Biochemist: A tyrosine on a helix stands out at this site on the target, a bacterial DUF4180 domain-containing protein. The binder is a nanobody, numbered sequentially rather than by an antibody scheme.

Target: MNITVNEKDGSRVAVISSDSLIIKNVDDALDLLADVHYNHGCDKMLVRKENIVEDFFELSTRLAGEILQKYTNYQMAIAIVGEFGSYNSKSLNDFIYECNQGKKIVFRSTEEEALEALHSID

Starting nanobody: EVQLVESGGGLVQPGRSLTLSCAASGFTLSEFNMGWYRQAPGKQRELVAAIKGSTTNYADSVKGRFTISRDNAKNSIYLQMNSLRPEDTALYYCAAVKFVSGKLQEYWGQGTQVTVSS

The two are predicted to dock like this:
């Protein structure tokens, strides 16, 4: 796992890079949150869909809800980059739509769009 | 009981070096996100350097001058401060952070003063 910091006008985004799964459960997500905040001084992160266990995107597992509630509680903004239409899941599509109406939890198709969204947070 | 104890601060002339030490007791520091922070009078506390596993990170203002390191046998971290400047004058704190069972565990030392002045 590699973490780099993208900075724009004082806004700092931790960009997560890996060729393997990073977030497999709630404990992994919280370990990443602590690393991003305390080791890199960031309150915003960008993670690729491929680095998150597929159970996250199956809402009946409650993994997404639990992780993202913890991230909200600790004021960590997150963008997830990837393609989400292939799941063919109405519940996931509705969840993504609702998240994307806010700023702190966003789903984007490209890293550039994700960075733009994250850097727009005050 | 968890304790972090900083040492090694003092008064030094610009361009000189200091080494800060932080000894941990009551926990194994290799399991934590460890870091050095500093606070100058009238300013907010800021991250100086951090270490987790083999990964290190530095504030831009200290890159190339400061080096964080860890000695697991002594359960300690260090901050080697080279080419010190007056703007490095601050109270320097050691911190350890980890999530345990979904809750943040955060420990701070009392701080050690570094003063860079002629």
């Amino acid at each position: 796992m590699n973490i780099t910091v993208n900075e724009k006008d004082g806004s700092r985004v931790a960009v997560i890079s890996s060729d393997s799964l990073i977030i497999k459960n709630v404990d992994d997500a919280l370990d990443l949150l602590a690393d991003v905040h305390y080791n890199h001084g960031c309150d915003k992160m960008l993670v690729r869909k491929e680095n998150i266990v597929e159970d996250f995107f199956e809402l009946s597992t409650r993994l997404a809800g639990e992780i993202l509630q913890k991230y909200t509680n600790y004021q960590m903004a997150i963008a997830i980059v990837g393609e989400f239409g292939s799941y063919n899941s109405k519940s996931l599509n509705d969840f993504i739509y609702e998240c994307n109406q806010g700023k702190k939890i966003v789903f984007r198709s490209t890293e550039e769009e994700a960075l733009e969204a994250l850097h727009s947070i005050d | 009981e968890v304790q972090l104890v900083e040492s090694g601060g003092g008064l030094v002339q610009p361009g000189r070096s200091l080494t800060l030490s932080c000894a941990a007791s009551g926990f194994t520091l290799s399991e934590f996100n460890m870091g050095w922070y500093r606070q100058a009078p009238g300013k907010q506390r800021e991250l100086v350097a951090a270490i987790k596993g083999s990964t290190t990170n530095y504030a831009d203002s200290v890159k190339g001058r400061f080096t964080i390191s860890r000695d697991n046998a002594k359960n300690s971290i260090y901050l080697q401060m080279n080419s010190l400047r007056p703007e490095d004058t601050a109270l320097y704190y050691c911190a350890a952070v980890k999530f345990v069972s979904g809750k943040l565990q955060e420990y701070w030392g009392q701080g050690t003063q570094v003063t860079v002045s002629s």

How do they meet?

Structural biologist: All structures and binding outcomes here are computed, with none tested experimentally. That tyrosine, target Y38, lies against V97 and L104 of the nanobody's CDR3 loop and hydrogen-bonds to its E106, while framework Y37 bonds to the tyrosine's backbone. Also in CDR3, F99 covers target L30, L33, A34 and Y74. CDR2 meets target N39 and H40.

Biochemist: What does A50L+F99Y do?

Structural biologist: The design is far less likely to bind, by the model. Originally, A50 in CDR2 rests against target N39, and F99 occupies a largely nonpolar patch. No reliable pose emerges after the mutations, so crowding by leucine or a poorly placed tyrosine hydroxyl are only possibilities.

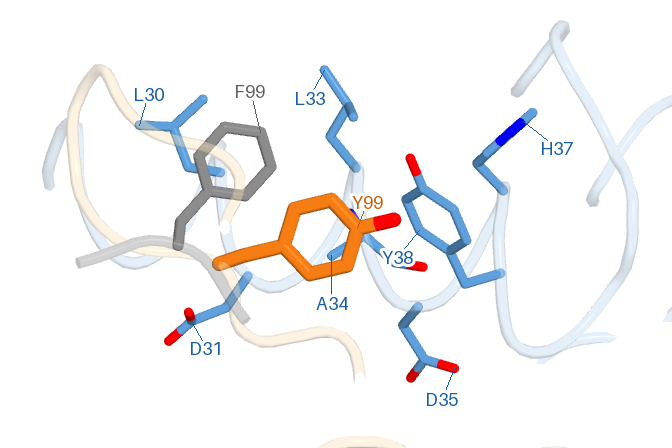
F99Y overlaid on the earlier pose near target L30, L33 and A34, with the old side chain gray, the new orange and target residues blue. Only one of the repeated predictions is pictured each time, with dashes for its possible hydrogen bonds; only those that persist from model to model count as bonds in the text.

Biochemist: And F99V?

Structural biologist: Predicted binding becomes more likely, making this the running best. Valine keeps target L30 but trades L33, A34 and Y74 for D27 and D31. Elsewhere, binder K52 gains a salt bridge to target D35, the G102 backbone bonds to target D27, and framework L47 meets target H40, although binder N57 loses its bond to the target N39 backbone. The smaller side chain may let the nanobody settle differently.

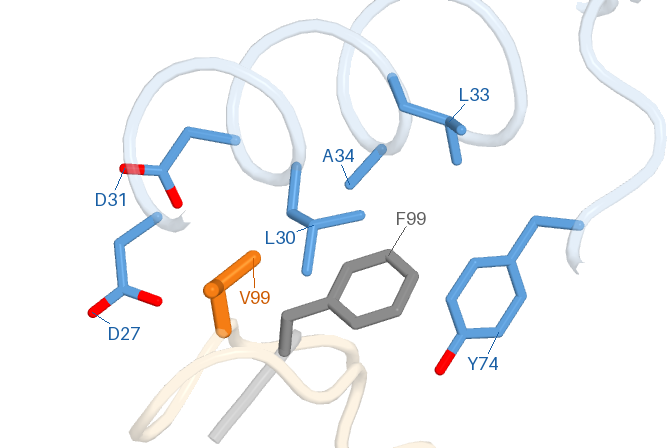
F99V beside target D27, L30, D31 and Y74.

Biochemist: What about N33G+V99F?

Structural biologist: The model makes binding far less likely. Phenylalanine regains its old contacts, while the bonds to target D35 and D27 disappear. Glycine in CDR1 also loses light contact with target A34, D35 and N39. This fits phenylalanine shifting the interface, though either mutation could contribute.

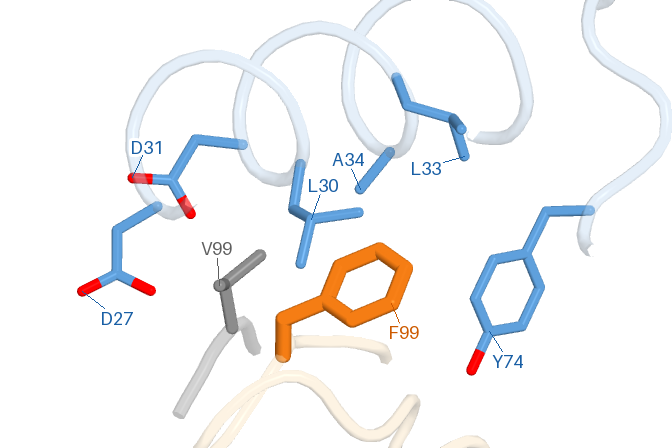
V99F among target L30, L33, A34 and Y74.

Biochemist: How does S101K+E106F fare?

Structural biologist: It is less likely to bind, by the model. Either residue at binder position 101 only grazes target D27. F106 still lies against target Y38 but cannot hydrogen-bond through its side chain, and binder Y37 loses its bond too. Those polar losses plausibly matter most.

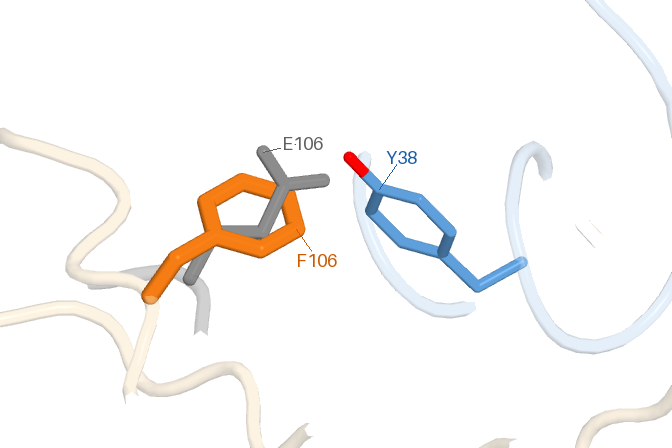
E106F next to target Y38.

Biochemist: And A50V+E106F?

Structural biologist: Binding is predicted to be far less likely, with no dependable pose. Valine adds branching where alanine meets target N39, and phenylalanine removes the carboxylate that bonds to target Y38. Both could hurt.

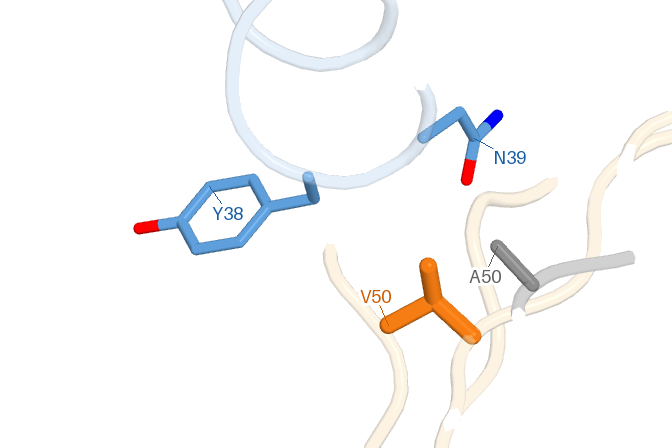
A50V near target Y38 and N39.

Biochemist: What happens with K103R+L104I?

Structural biologist: This design is more likely to bind, by the model, and becomes the running best. Arginine, like lysine, only brushes target L30 and Y74. Isoleucine keeps the packing and backbone hydrogen bond with target Y74 and adds contact with L30, while binder E106 loses its packing against target Y38. Isoleucine's shape may suit this nonpolar patch, but its contribution isn't isolated.

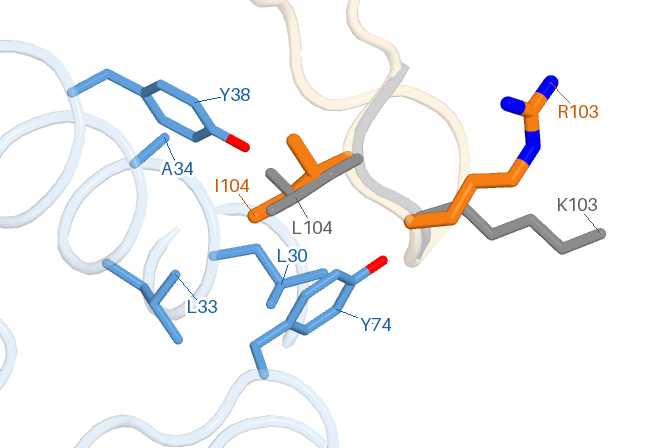
K103R+L104I beside target L30, A34 and Y74.

Biochemist: What of N57Q+S101K?

Structural biologist: The modelled chance of binding falls. In the running best, N57 again bonds to the target N39 backbone. The longer glutamine instead leans on target H40, which binder L47 no longer contacts. K101 merely skims target D27, so their opposite charges apparently offer little compensation.

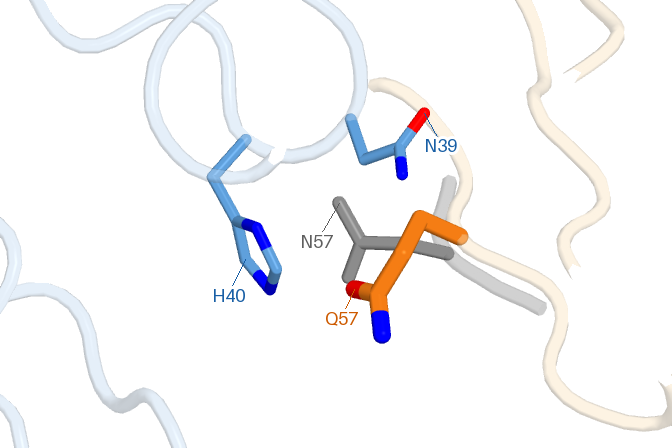
N57Q with target N39 and H40.

Biochemist: And I104L+E106G?

Structural biologist: That design is far less likely to bind, according to the model. Leucine holds target Y74 but gives up L30, and glycine loses the bond to target Y38. Binder D60 no longer sits near the like-charged target E7, but any relief seems insufficient.

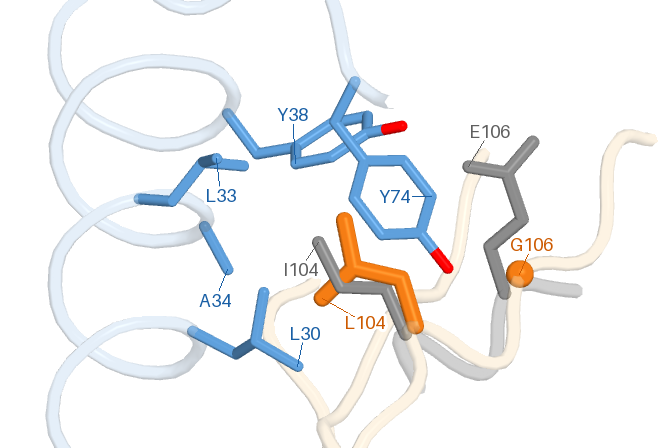
I104L+E106G near target L30, Y38 and Y74.

Biochemist: How about I104T+E106M?

Structural biologist: Predicted binding is again far less likely. Threonine offers less nonpolar surface to target L30 and Y74, and methionine is a poor hydrogen-bond partner for target Y38. That is chemical inference, since the complex has no trustworthy pose.

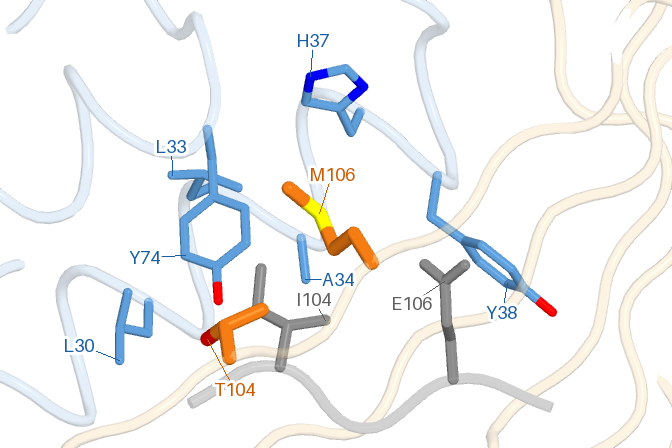
I104T+E106M with target L30, Y38 and Y74.

Biochemist: What does K52R+I104L give?

Structural biologist: A design less likely to bind, by the model. Arginine preserves the salt bridge to target D35 and adds packing there, and binder E106 regains packing against target Y38. Leucine again loses target L30, a plausible cause, although arginine may share the cost.

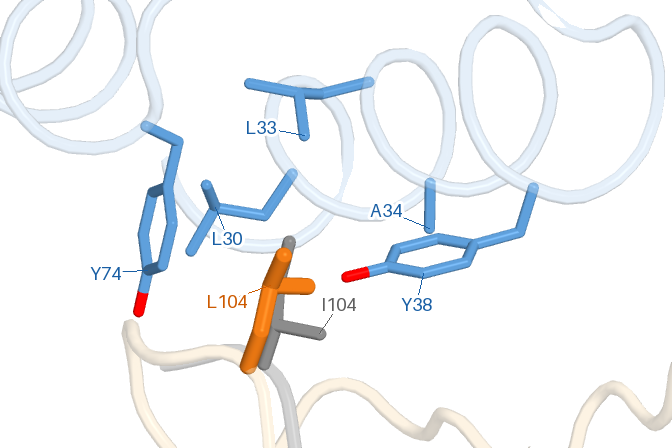
I104L beside target L30, A34 and Y74.

Biochemist: And V99D?

Structural biologist: The model rates binding far less likely and cannot place the nanobody with confidence. Valine sits against target L30, between D27 and D31. Aspartate would probably sacrifice nonpolar contact and be repelled by both acids.

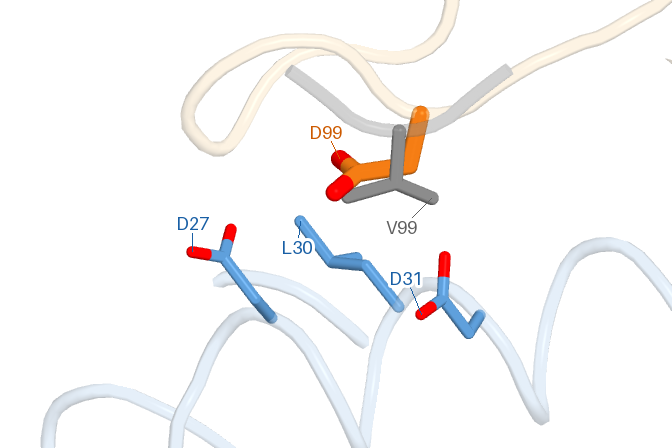
V99D near target D27, L30 and D31.

Biochemist: What about M34S+V97Y?

Structural biologist: Binding becomes more likely in the model, so both mutations join the running best. Binder V97 contacts only target Y38, whereas tyrosine also reaches target A34 and hydrogen-bonds to N39. A ring with a polar tip seems suited to that mixed surface. Binder position 34 in CDR1 has no consistent target contact either way, but could act indirectly.

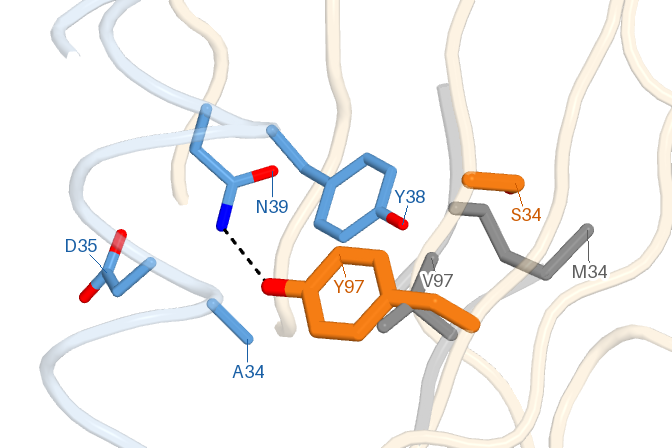
M34S+V97Y with target A34, Y38 and N39.

Biochemist: How does A50L+G102A do?

Structural biologist: It is far less likely to bind, by the model. A102 retains glycine's backbone bonds to target D27 and K70, and L50 still touches target N39. However, N39 now bonds to binder N57 instead of Y97, and binder L47 loses target H40, although E106 gains packing against target Y38. Leucine's bulk may disturb the fit around N39.

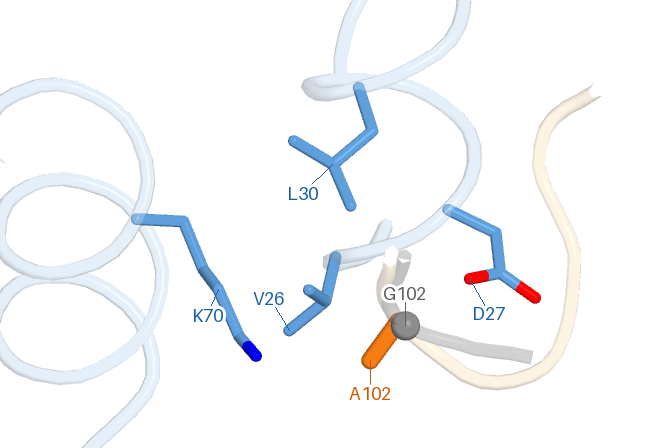
G102A near target V26, D27 and K70.

Biochemist: And A50Q alone?

Structural biologist: The predicted likelihood of binding drops sharply. Glutamine replaces alanine's packing with a hydrogen bond to target N39, and binder W108 reaches target Y38, yet L47 again loses target H40. This single mutation suggests that position 50 has little spare room, even for a hydrogen-bonding group.

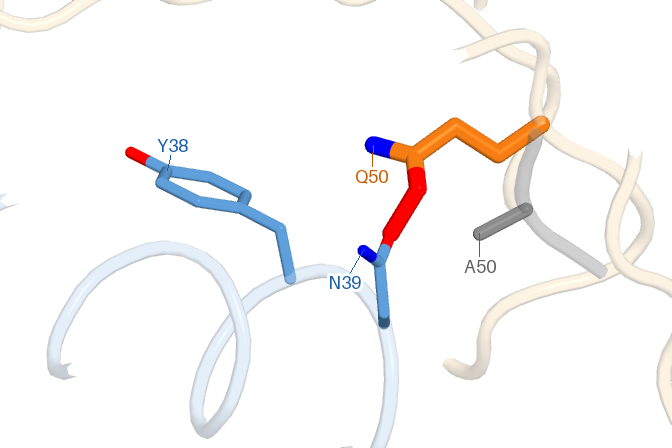
A50Q beside target Y38 and N39.

Biochemist: What happens with G102Y+E106N?

Structural biologist: The design is about as likely to bind, by the model, so the running best stays. Y102 keeps the backbone bonds to target D27 and K70 and adds packing against V26 and D27. N106 preserves the bond to target Y38, suggesting that hydrogen bonding matters more there than charge, though the mutations could offset each other.

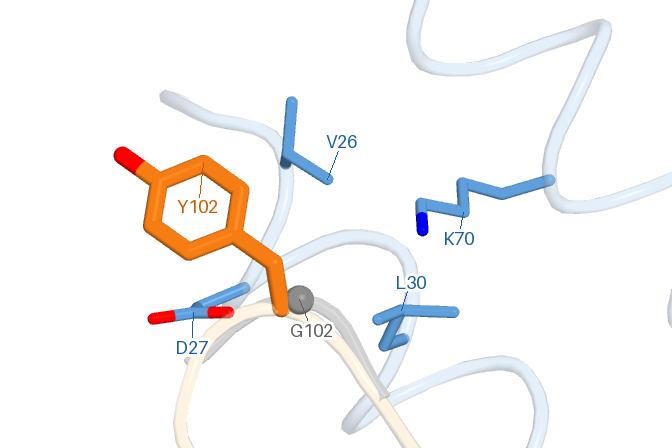
G102Y with target V26, D27 and K70.

Biochemist: And Y97I?

Structural biologist: Binding is less likely in the prediction. Isoleucine still contacts target Y38 but loses both target A34 and the hydrogen bond to N39, which supports a contribution from the tyrosine itself.

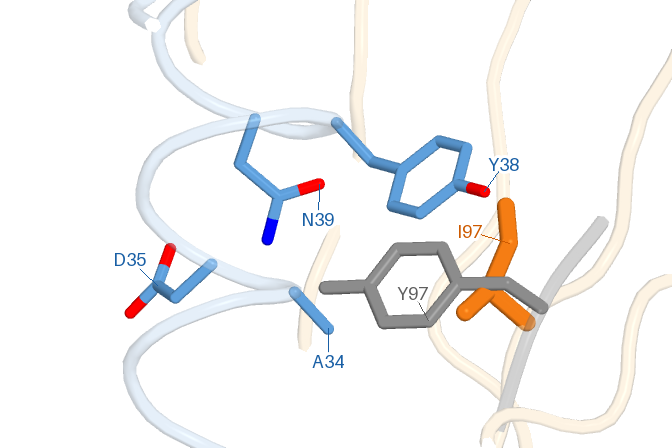
Y97I near target A34, Y38 and N39.

Biochemist: Which design comes out best overall?

Structural biologist: The one carrying M34S+V97Y+F99V+K103R+L104I. By the model, it is far more likely to bind than the starting nanobody, and its interface is predicted with confidence.

Final nanobody: EVQLVESGGGLVQPGRSLTLSCAASGFTLSEFNSGWYRQAPGKQRELVAAIKGSTTNYADSVKGRFTISRDNAKNSIYLQMNSLRPEDTALYYCAAYKVVSGRIQEYWGQGTQVTVSS

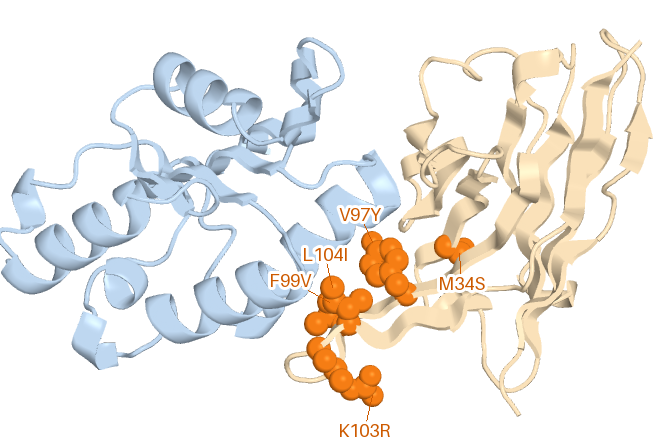
The final complex, with the target pale blue, the binder pale orange and side chains changed from the start as orange spheres.

Biochemist: So what does this target want from a binder?

Structural biologist: The predictions favor a CDR3 fitted closely to the target's helices. That means tyrosine at binder position 97 for target A34, Y38 and N39, and compact, uncharged valine at 99 for target D27, L30 and D31. Isoleucine appears preferable at 104, where it ends up against target A34 and Y74, though it always changes alongside another mutation.

They also favor polar contacts around that core: binder Y37 and a hydrogen-bonding side chain at 106 for target Y38, K52 for target D35, and the backbone at 102 for target D27 and K70. Small alanine suits binder position 50, against target N39, with framework L47 reaching target H40.

They argue against enlarging binder position 50, putting an acid or aromatic ring at 99, or removing the hydrogen-bonding group at 106.